# Mutations in a minibinder against a putative nitroreductase

The target is the putative nitroreductase TM1586 domain-containing protein from *Parafannyhessea umbonata*.

Target sequence: MPAVSPIGYAAEKRSVRESLMRRNMKSDDRAPFESLFFRGDFGHPLGEGEAGSLLGPLQMVRWSPSATNKQPWRLVVDGSKVHFYEHRTKGYARESTGDIQKVDMGIAACHFQIAAQEAGLPGGFLKEDPGLRAPEDTDYVTTYATSVGTQLL

Starting binder sequence: QFYIDLDKYDAYEFEYDDNGNLLMAGLFSDKDGLFVAIYYDFDTKKYDVFVIDEGKLYYYEIN

Modelled complex:
Amino acid sequence: MPAVSPIGYAAEKRSVRESLMRRNMKSDDRAPFESLFFRGDFGHPLGEGEAGSLLGPLQMVRWSPSATNKQPWRLVVDGSKVHFYEHRTKGYARESTGDIQKVDMGIAACHFQIAAQEAGLPGGFLKEDPGLRAPEDTDYVTTYATSVGTQLL
Amino acid sequence: QFYIDLDKYDAYEFEYDDNGNLLMAGLFSDKDGLFVAIYYDFDTKKYDVFVIDEGKLYYYEIN
Repeated sequence: MPAVSPIGYAAEKRSVRESLMRRNMKSDDRAPFESLFFRGDFGHPLGEGEAGSLLGPLQMVRWSPSATNKQPWRLVVDGSKVHFYEHRTKGYARESTGDIQKVDMGIAACHFQIAAQEAGLPGGFLKEDPGLRAPEDTDYVTTYATSVGTQLL
Repeated sequence: QFYIDLDKYDAYEFEYDDNGNLLMAGLFSDKDGLFVAIYYDFDTKKYDVFVIDEGKLYYYEIN
């Protein structure tokens, strides 16, 4: 990996999570938790009280910034995995810059992974499309799989 | 001054302050599994760089 940090020191002075949290708290308008997060498939909304160890990571996604605050992320928790979907907003794919909602998805994925690692749920992202029936204009993006195979809910 | 090869990314966005200084950048490549986020931190006066590469997260601090 060619990436080198001349100072890992920033992580010791300020946690990476604290830096992301400060940025995430810039907008008061947030979609309800149950409209963004699901258990098993899109027919089963996940309540905050049911999130267990995922509450922190999921809130980090929910409070992520997004283009015009469209909050395009939809996450399905199944077994030891969390499937990330994008709810598309028409007109956000541009010829010169691509689908900027994919940038929103990448930011949310970063926030989730950092929070998951701190919550004792280390893992990584891979393509593992579960083939779920998704709502209109909602597309699979990626999957977070915990490295220890822990049943998440 | 940052060199970013935009041809490597499927989507990207850059945000600047009123003086033209970069505040935030995001770049995404689906086929390479690569995401880059760059944030200016007003407290440290440095950039925080987050990279997800092949599913793994890396963090850097740069001037």

All structures and effects on binding described here are computed rather than measured, and may be mistaken.

## 1. Ile52→Phe

Ile52→Phe, in the binder's fourth strand, lowers predicted affinity and is not kept. The isoleucine rests against the target's helical Ala109 and Cys110 and against Phe125 in a target strand. With phenylalanine the binder cannot be placed reliably, so the new contacts are unknown. The ring may be too bulky for a site that suits a branched aliphatic side chain.

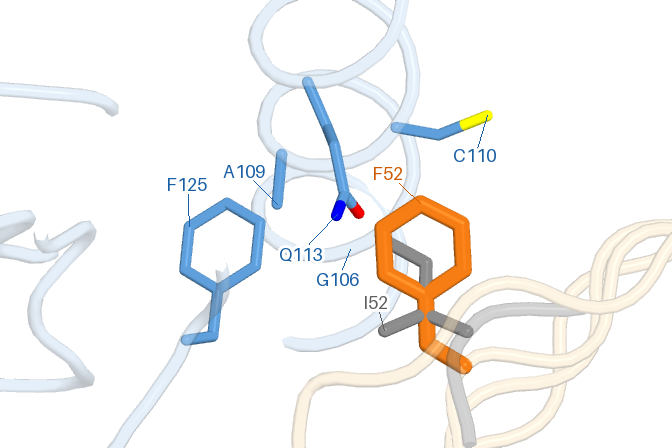
Ile52→Phe near the target's Ala109, Cys110 and Phe125, with the old side chain in gray, the new one in orange and target residues in blue. Dashes in these pictures mark polar contacts in a single prediction; the discussion ignores those that don't recur across predictions.

## 2. Glu61→Arg

Predicted affinity is essentially unchanged by Glu61→Arg, and the starting binder remains the best design so far. Neither side chain at this position in the fifth strand engages the target consistently, which probably explains why reversing the charge matters so little.

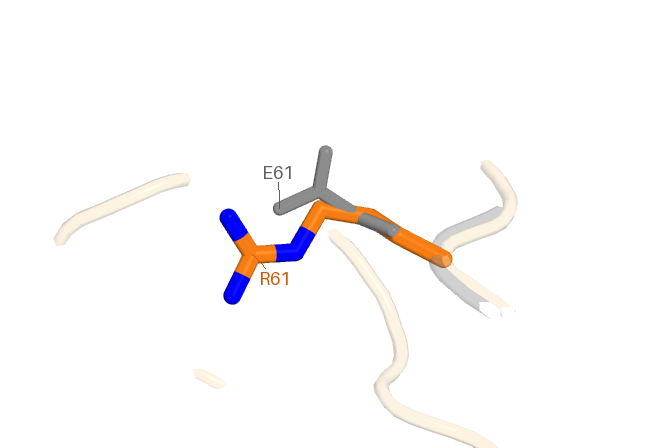
Glu61→Arg, with the old binder overlaid on the new pose and no target residue close enough to show.

## 3. Ile52→Thr

Ile52→Thr gives a predicted loss and is discarded. Again no dependable binding arrangement emerges. Threonine keeps isoleucine's branching but is smaller and carries a hydroxyl, a poor match for the target's largely nonpolar Ala109, Cys110 and Phe125. Together with the phenylalanine result, this suggests that both size and hydrophobicity matter here.

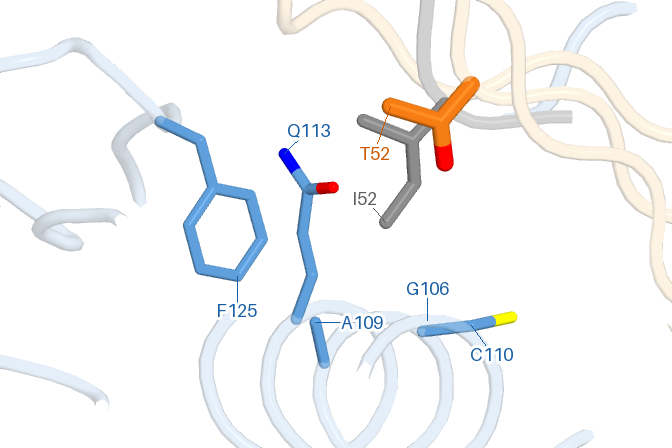
Ile52→Thr beside the target's Ala109, Cys110 and Phe125.

## 4. Tyr12→Leu

With Tyr12→Leu, in the first strand, predicted affinity is lower, so tyrosine stays. It lies against Thr97 in a target loop, shares a backbone-to-backbone hydrogen bond with that residue, and hydrogen-bonds to the backbone of the target's Ser96. The leucine variant's placement is too uncertain to show which interactions survive. Its short, forked side chain may fit poorly along this loop.

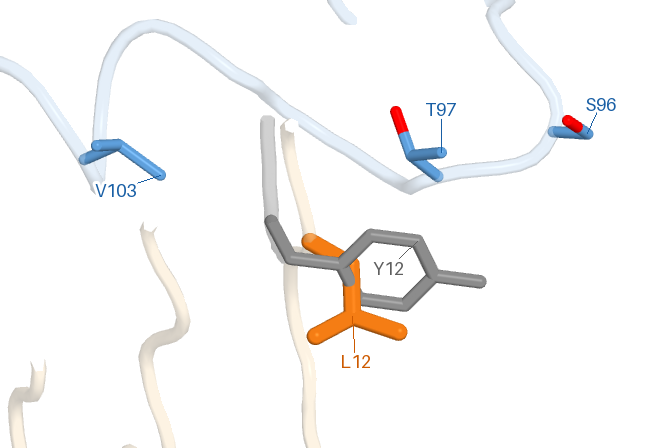
Tyr12→Leu near the target's Ser96, Thr97 and Val103.

## 5. Leu57→Met

Leu57→Met, in the fifth strand, is neutral for predicted affinity and is not adopted. Methionine meets the same helical target residues as leucine, Gln113 and Ile114. The binder settles differently and its Met24 reaches the target's Ile107, without net benefit. The two similarly sized hydrophobic side chains appear to do the same job.

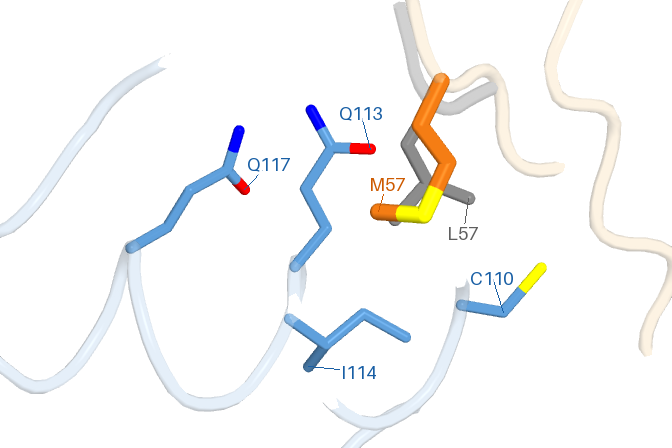
Leu57→Met with the target's Cys110, Gln113, Ile114 and Gln117.

## 6. Asp41→Ile

Asp41→Ile leaves predicted affinity about where it was, and aspartate is retained. From the third strand, it forms salt bridges with the target's Arg14 and Arg22, whereas isoleucine only grazes the target's Ser15 in a repositioned complex. Those charge pairs may contribute little, as is common when salt bridges must compete with water.

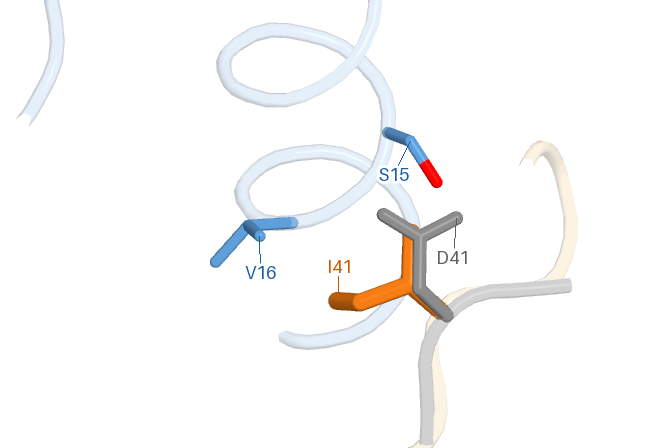
Asp41→Ile near the target's Ser15 and Val16, with the old binder overlaid on the new pose.

## 7. Glu13→Arg

Glu13→Arg, in the first strand, brings a predicted gain and gives the best design so far. Glutamate only skims the target's Ala67, Ile100 and Val103. Arginine lies against Ala67 and forms a salt bridge with Asp104 on a target helix. The likely advantage is that a long, positive side chain complements this acidic residue, which glutamate would tend to repel.

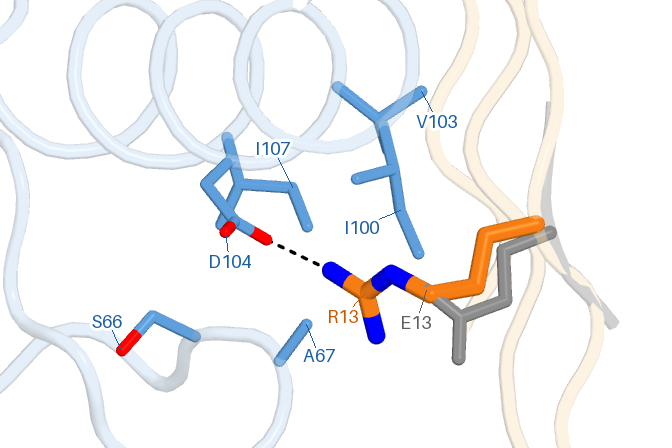
Glu13→Arg among the target's Ala67, Ile100, Val103 and Asp104.

## 8. Tyr39→Leu

Predicted affinity rises with Tyr39→Leu, which is carried forward alongside Arg13. In the third strand, tyrosine leans on the target's helical Arg23 and hydrogen-bonds to the target's His111. Leucine gives up the His111 bond but keeps the contact with Arg23 and adds a hydrogen bond to it through the binder's backbone. A smaller side chain may let the strand sit more comfortably against the arginine.

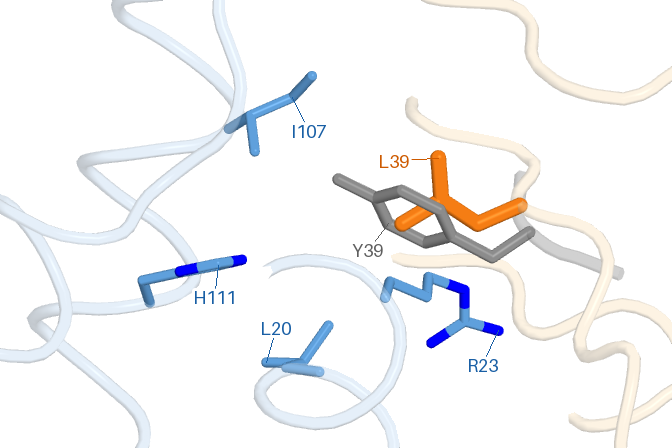
Tyr39→Leu with the target's Leu20, Arg23, Ile107 and His111.

## 9. Leu34→Asn

Leu34→Asn produces a predicted gain and joins the best design so far. Neither residue at this third-strand position has a lasting contact with the target. Elsewhere, the binder's Asp30 comes against the target's Lys102, while binder residues Ala11 and Tyr12 lose, respectively, a contact with the target's Gly98 and the hydrogen bond to its Ser96. These changes do not clearly explain the gain.

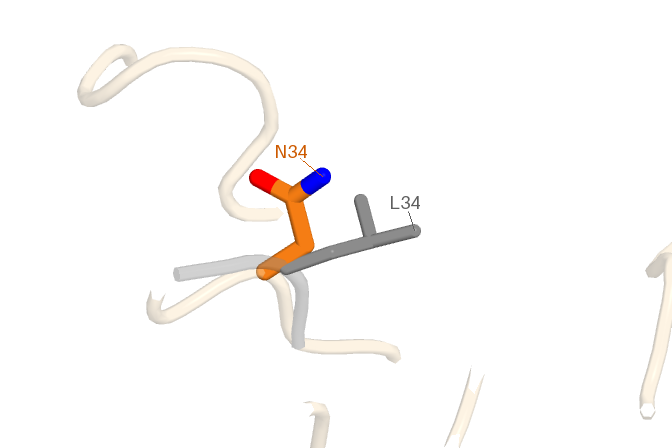
Leu34→Asn, with no target residue near enough to be drawn.

## 10. Lys31→Glu

Lys31→Glu makes no appreciable difference to predicted affinity and is set aside. In this binder loop, both residues merely brush the target's Lys127. Glutamate might be expected to attract that lysine, but the contact seems too marginal for charge to count.

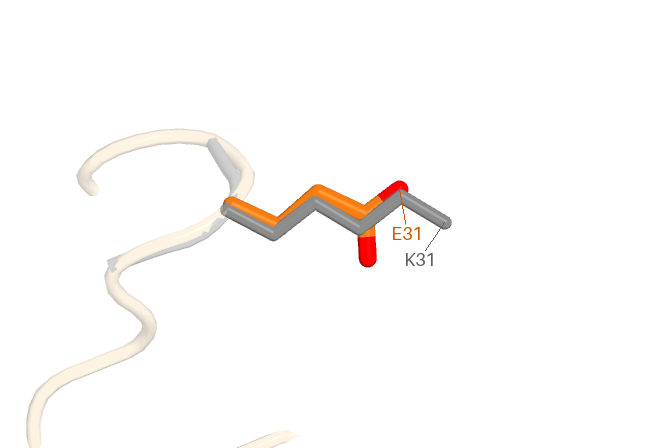
Lys31→Glu, shown without target residues because none is close enough.

## 11. Gly33→Leu

A predicted loss follows Gly33→Leu, in the third strand, so glycine stays. Glycine hardly reaches the target's Lys127, whereas leucine presses against Leu126, Lys127 and Thr142. Meanwhile the binder's Phe28 loses the target's Val141, its Asp30 loses contact with the target's Lys102, and its Leu39 loses the backbone hydrogen bond to the target's Arg23. The added bulk seems to win local contacts by disturbing the wider fit.

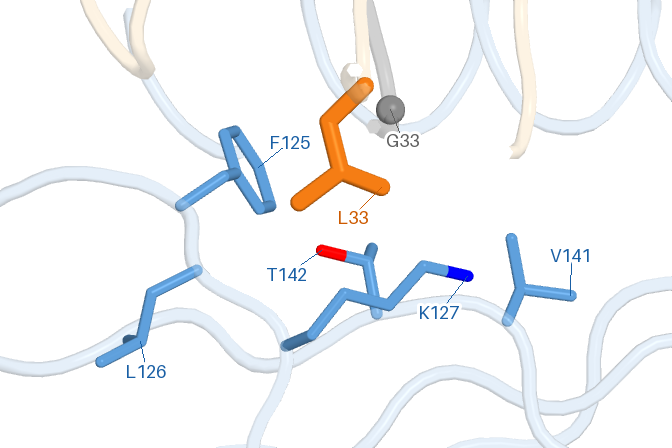
Gly33→Leu against the target's Leu126, Lys127 and Thr142.

## 12. Ala37→Asn

Predicted affinity is higher with Ala37→Asn, and the mutation enters the best design so far. Alanine, in the third strand, makes no persistent target contact, but asparagine reaches the target's helical Ile107. No hydrogen bond appears for the new amide, so the benefit may come from filling space. The gain comes despite loss of the backbone hydrogen bond from the binder's Leu39 to the target's Arg23.

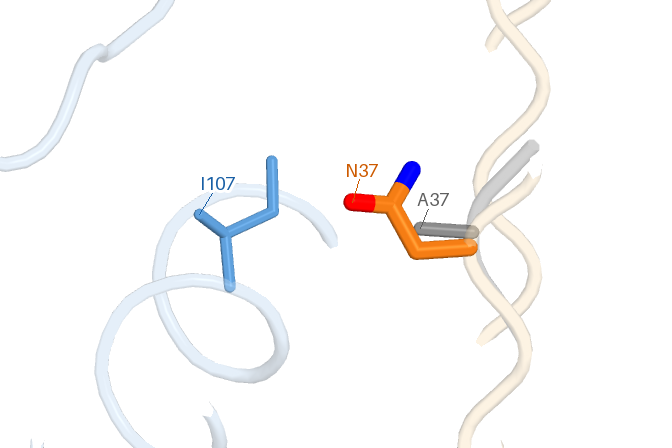
Ala37→Asn next to the target's Ile107.

## 13. Phe35→His

Phe35→His causes a large predicted loss and is rejected. From the third strand, phenylalanine covers Val103, Gly106, Ile107 and Cys110 along a target helix, while histidine retains only Gly106. The binder's Phe50 gains contact with Cys110, but its Ile52 and Leu57 both lose that residue, and Ile52 also leaves the target's Ala109. Glycine leaves room on a helix for a flat ring, and the smaller, polar imidazole probably covers this nonpolar surface poorly.

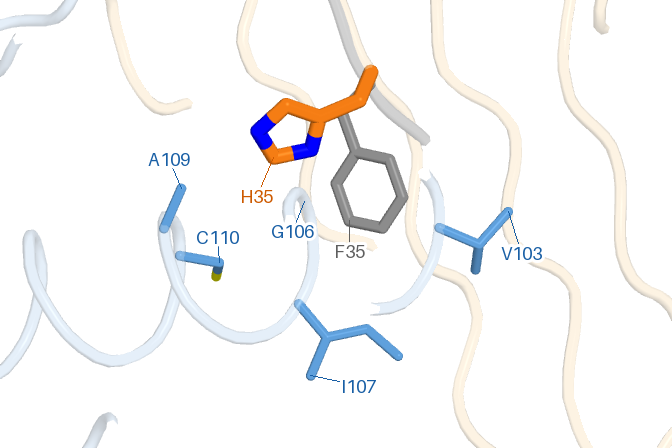
Phe35→His over the target's Val103, Gly106, Ile107 and Cys110.

## 14. Asp32→Trp

Predicted affinity falls sharply with Asp32→Trp, which is dropped. The aspartate, in a binder loop, has only a glancing contact with the target's Lys127. Tryptophan finds no consistent partner, although the binder's Ala11 regains the target's Gly98. The contacts do not account for so large a loss; aspartate may help to shape the loop.

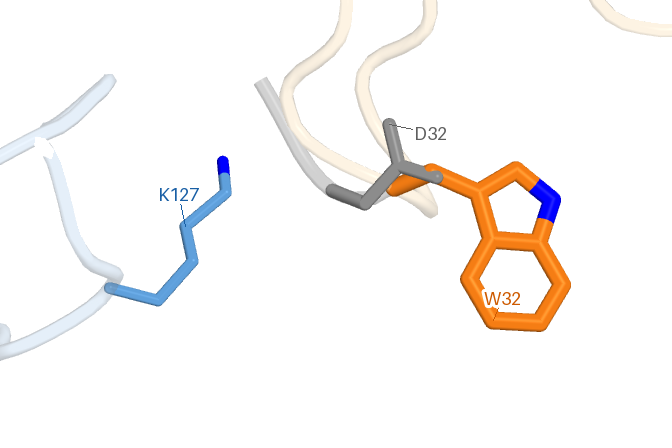
Asp32→Trp near the target's Lys127.

## 15. Asp10→Glu

Asp10→Glu, in the first strand, makes predicted affinity much lower and is not kept. Aspartate lightly touches the target's loop residues Thr97, Gly98 and Asp99. Glutamate holds no contact, and the binder moves on the target. Because the charge is unchanged, side-chain length or backbone preference may be responsible, though such faint contacts leave the cause uncertain.

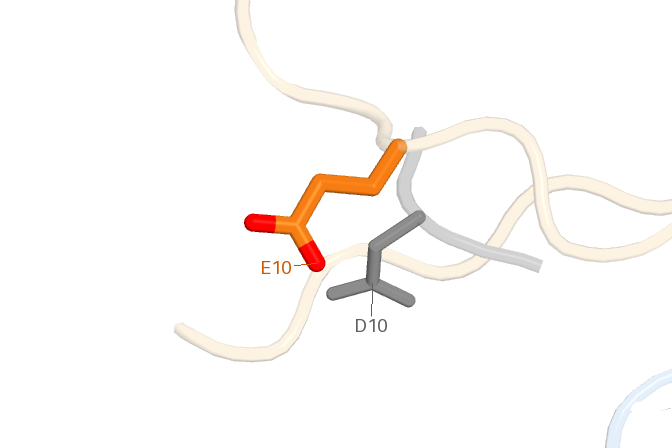
Asp10→Glu, with no target residue within drawing distance.

## 16. Ala11→Val

Ala11→Val results in a large predicted loss, and alanine is retained. This first-strand residue sits lightly against the target's Thr97, Gly98, Asp99, Lys102 and Val103. Valine bears on Lys102 and the binder is displaced, with its Arg13, Phe35 and Asn37 newly meeting the target's Thr97, Met105 and Gly106, respectively. However, the binder's Tyr12 loses its backbone hydrogen bond and packing with Thr97, and Arg13 loses its salt bridge to the target's Asp104. The space appears too tight for a branched side chain.

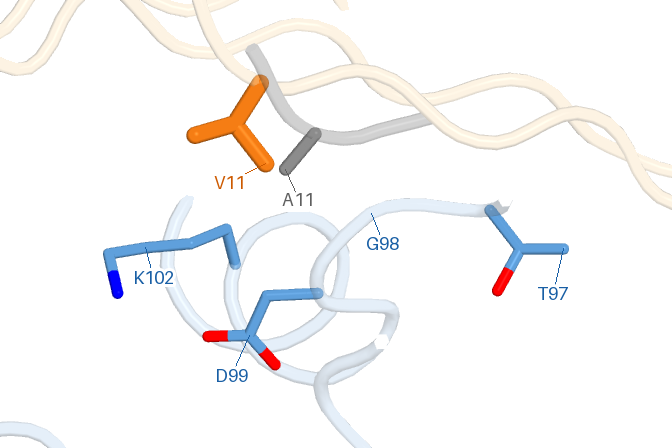
Ala11→Val beside the target's Thr97, Gly98, Asp99 and Lys102.

## 17. Lys31→Gln

Lys31→Gln has little effect on predicted affinity, so lysine remains. Glutamine stays at the fringe of the target's Lys127, as lysine and glutamate do. Positive, negative and neutral residues all fare alike, suggesting that this loop position is indifferent to charge.

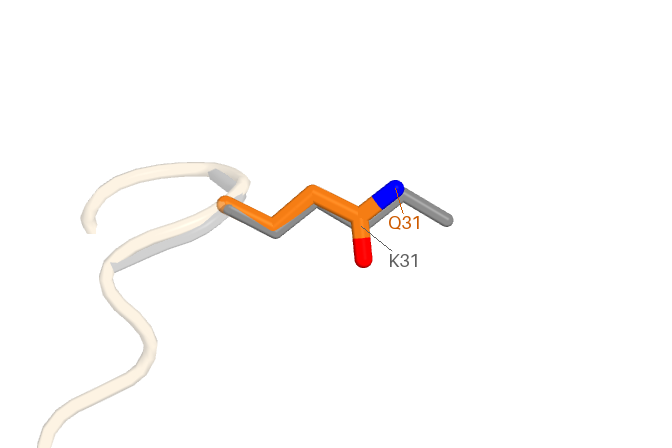
Lys31→Gln, with no target residue close enough to appear.

## 18. Leu57→Met

Leu57→Met, now made in the best design so far with its accumulated mutations, again leaves predicted affinity level and is not adopted. Leucine here contacts the target's Cys110, Gln113 and Ile114. Methionine keeps these and extends to the target's Tyr9. The extra reach brings no evident benefit, perhaps because leucine already covers the useful surface.

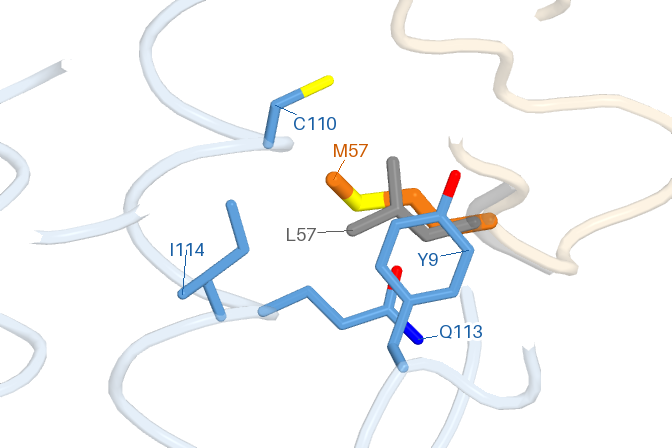
Leu57→Met among the target's Tyr9, Cys110, Gln113 and Ile114.

## 19. Tyr12→Met

Predicted affinity holds steady with Tyr12→Met, and tyrosine is kept. Methionine loses the side-chain packing with the target's Thr97 but preserves the backbone-to-backbone hydrogen bond, which may matter more than the ring. Its flexible chain might fit where leucine's does not, although leucine was tried in the starting binder, where Tyr12 still bonded to the target's Ser96.

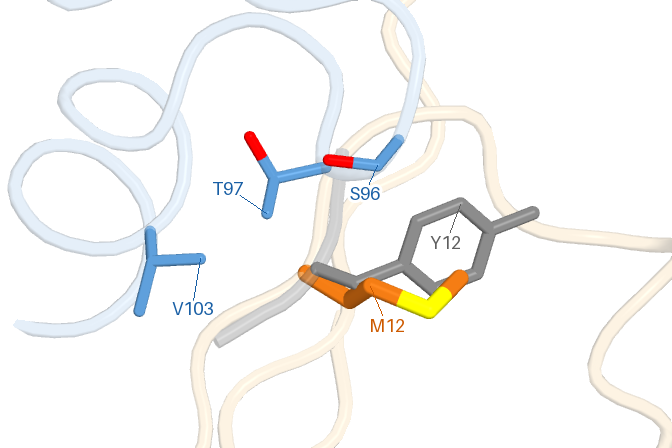
Tyr12→Met near the target's Ser96, Thr97 and Val103.

## What the target wants from a binder

The best design overall is design 12, which combines Glu13→Arg, Tyr39→Leu, Leu34→Asn and Ala37→Asn. Its predicted affinity is much higher than that of the starting binder, and its interface is modelled with confidence.

Final binder sequence: QFYIDLDKYDAYRFEYDDNGNLLMAGLFSDKDGNFVNILYDFDTKKYDVFVIDEGKLYYYEIN

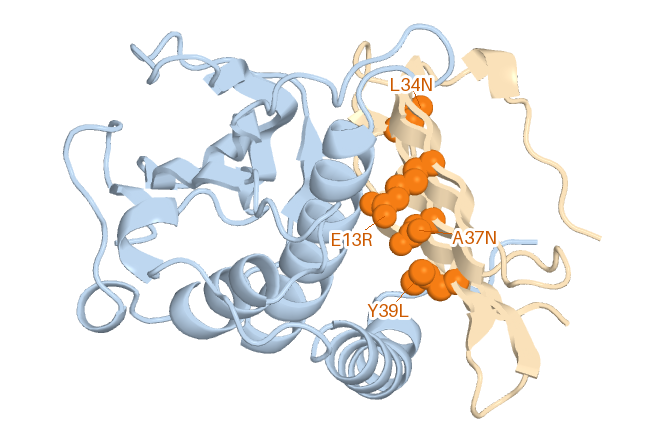
The whole final complex, with the target in pale blue, the binder in pale orange and side chains that differ from the start as orange spheres.

The predictions favor a hydrophobic center laid across the target's helices. The binder's position 35 prefers a nonpolar ring, phenylalanine, over the target's Val103, Gly106, Ile107 and Cys110. Position 52 prefers isoleucine to either a larger ring or a smaller polar residue against the target's Ala109, Cys110 and Phe125. Position 57 accepts leucine or methionine beside the target's Gln113 and Ile114. Nearby, the binder does better with Asn37 reaching the target's Ile107 and with Leu39 against its Arg23. The binder's Phe28, Phe50 and Tyr59 extend the packing, though none was varied.

Around this center, the predictions favor arginine at binder position 13, paired with the target's Asp104. The modelled interface also has backbone hydrogen bonds from the binder's Tyr12 and Gly55 to the target's Thr97 and Phe125, and salt bridges from the binder's Asp30 and Asp48 to the target's Lys127 and Arg23, respectively. Asparagine is preferred to leucine at binder position 34, for reasons that remain unclear.

The predictions disfavor added bulk at the binder's Asp10, Ala11, Asp32 and Gly33, however slight their contacts look, as well as leucine at position 12 and histidine at position 35. The substitutions tried at binder positions 31, 41 and 61 make little predicted difference.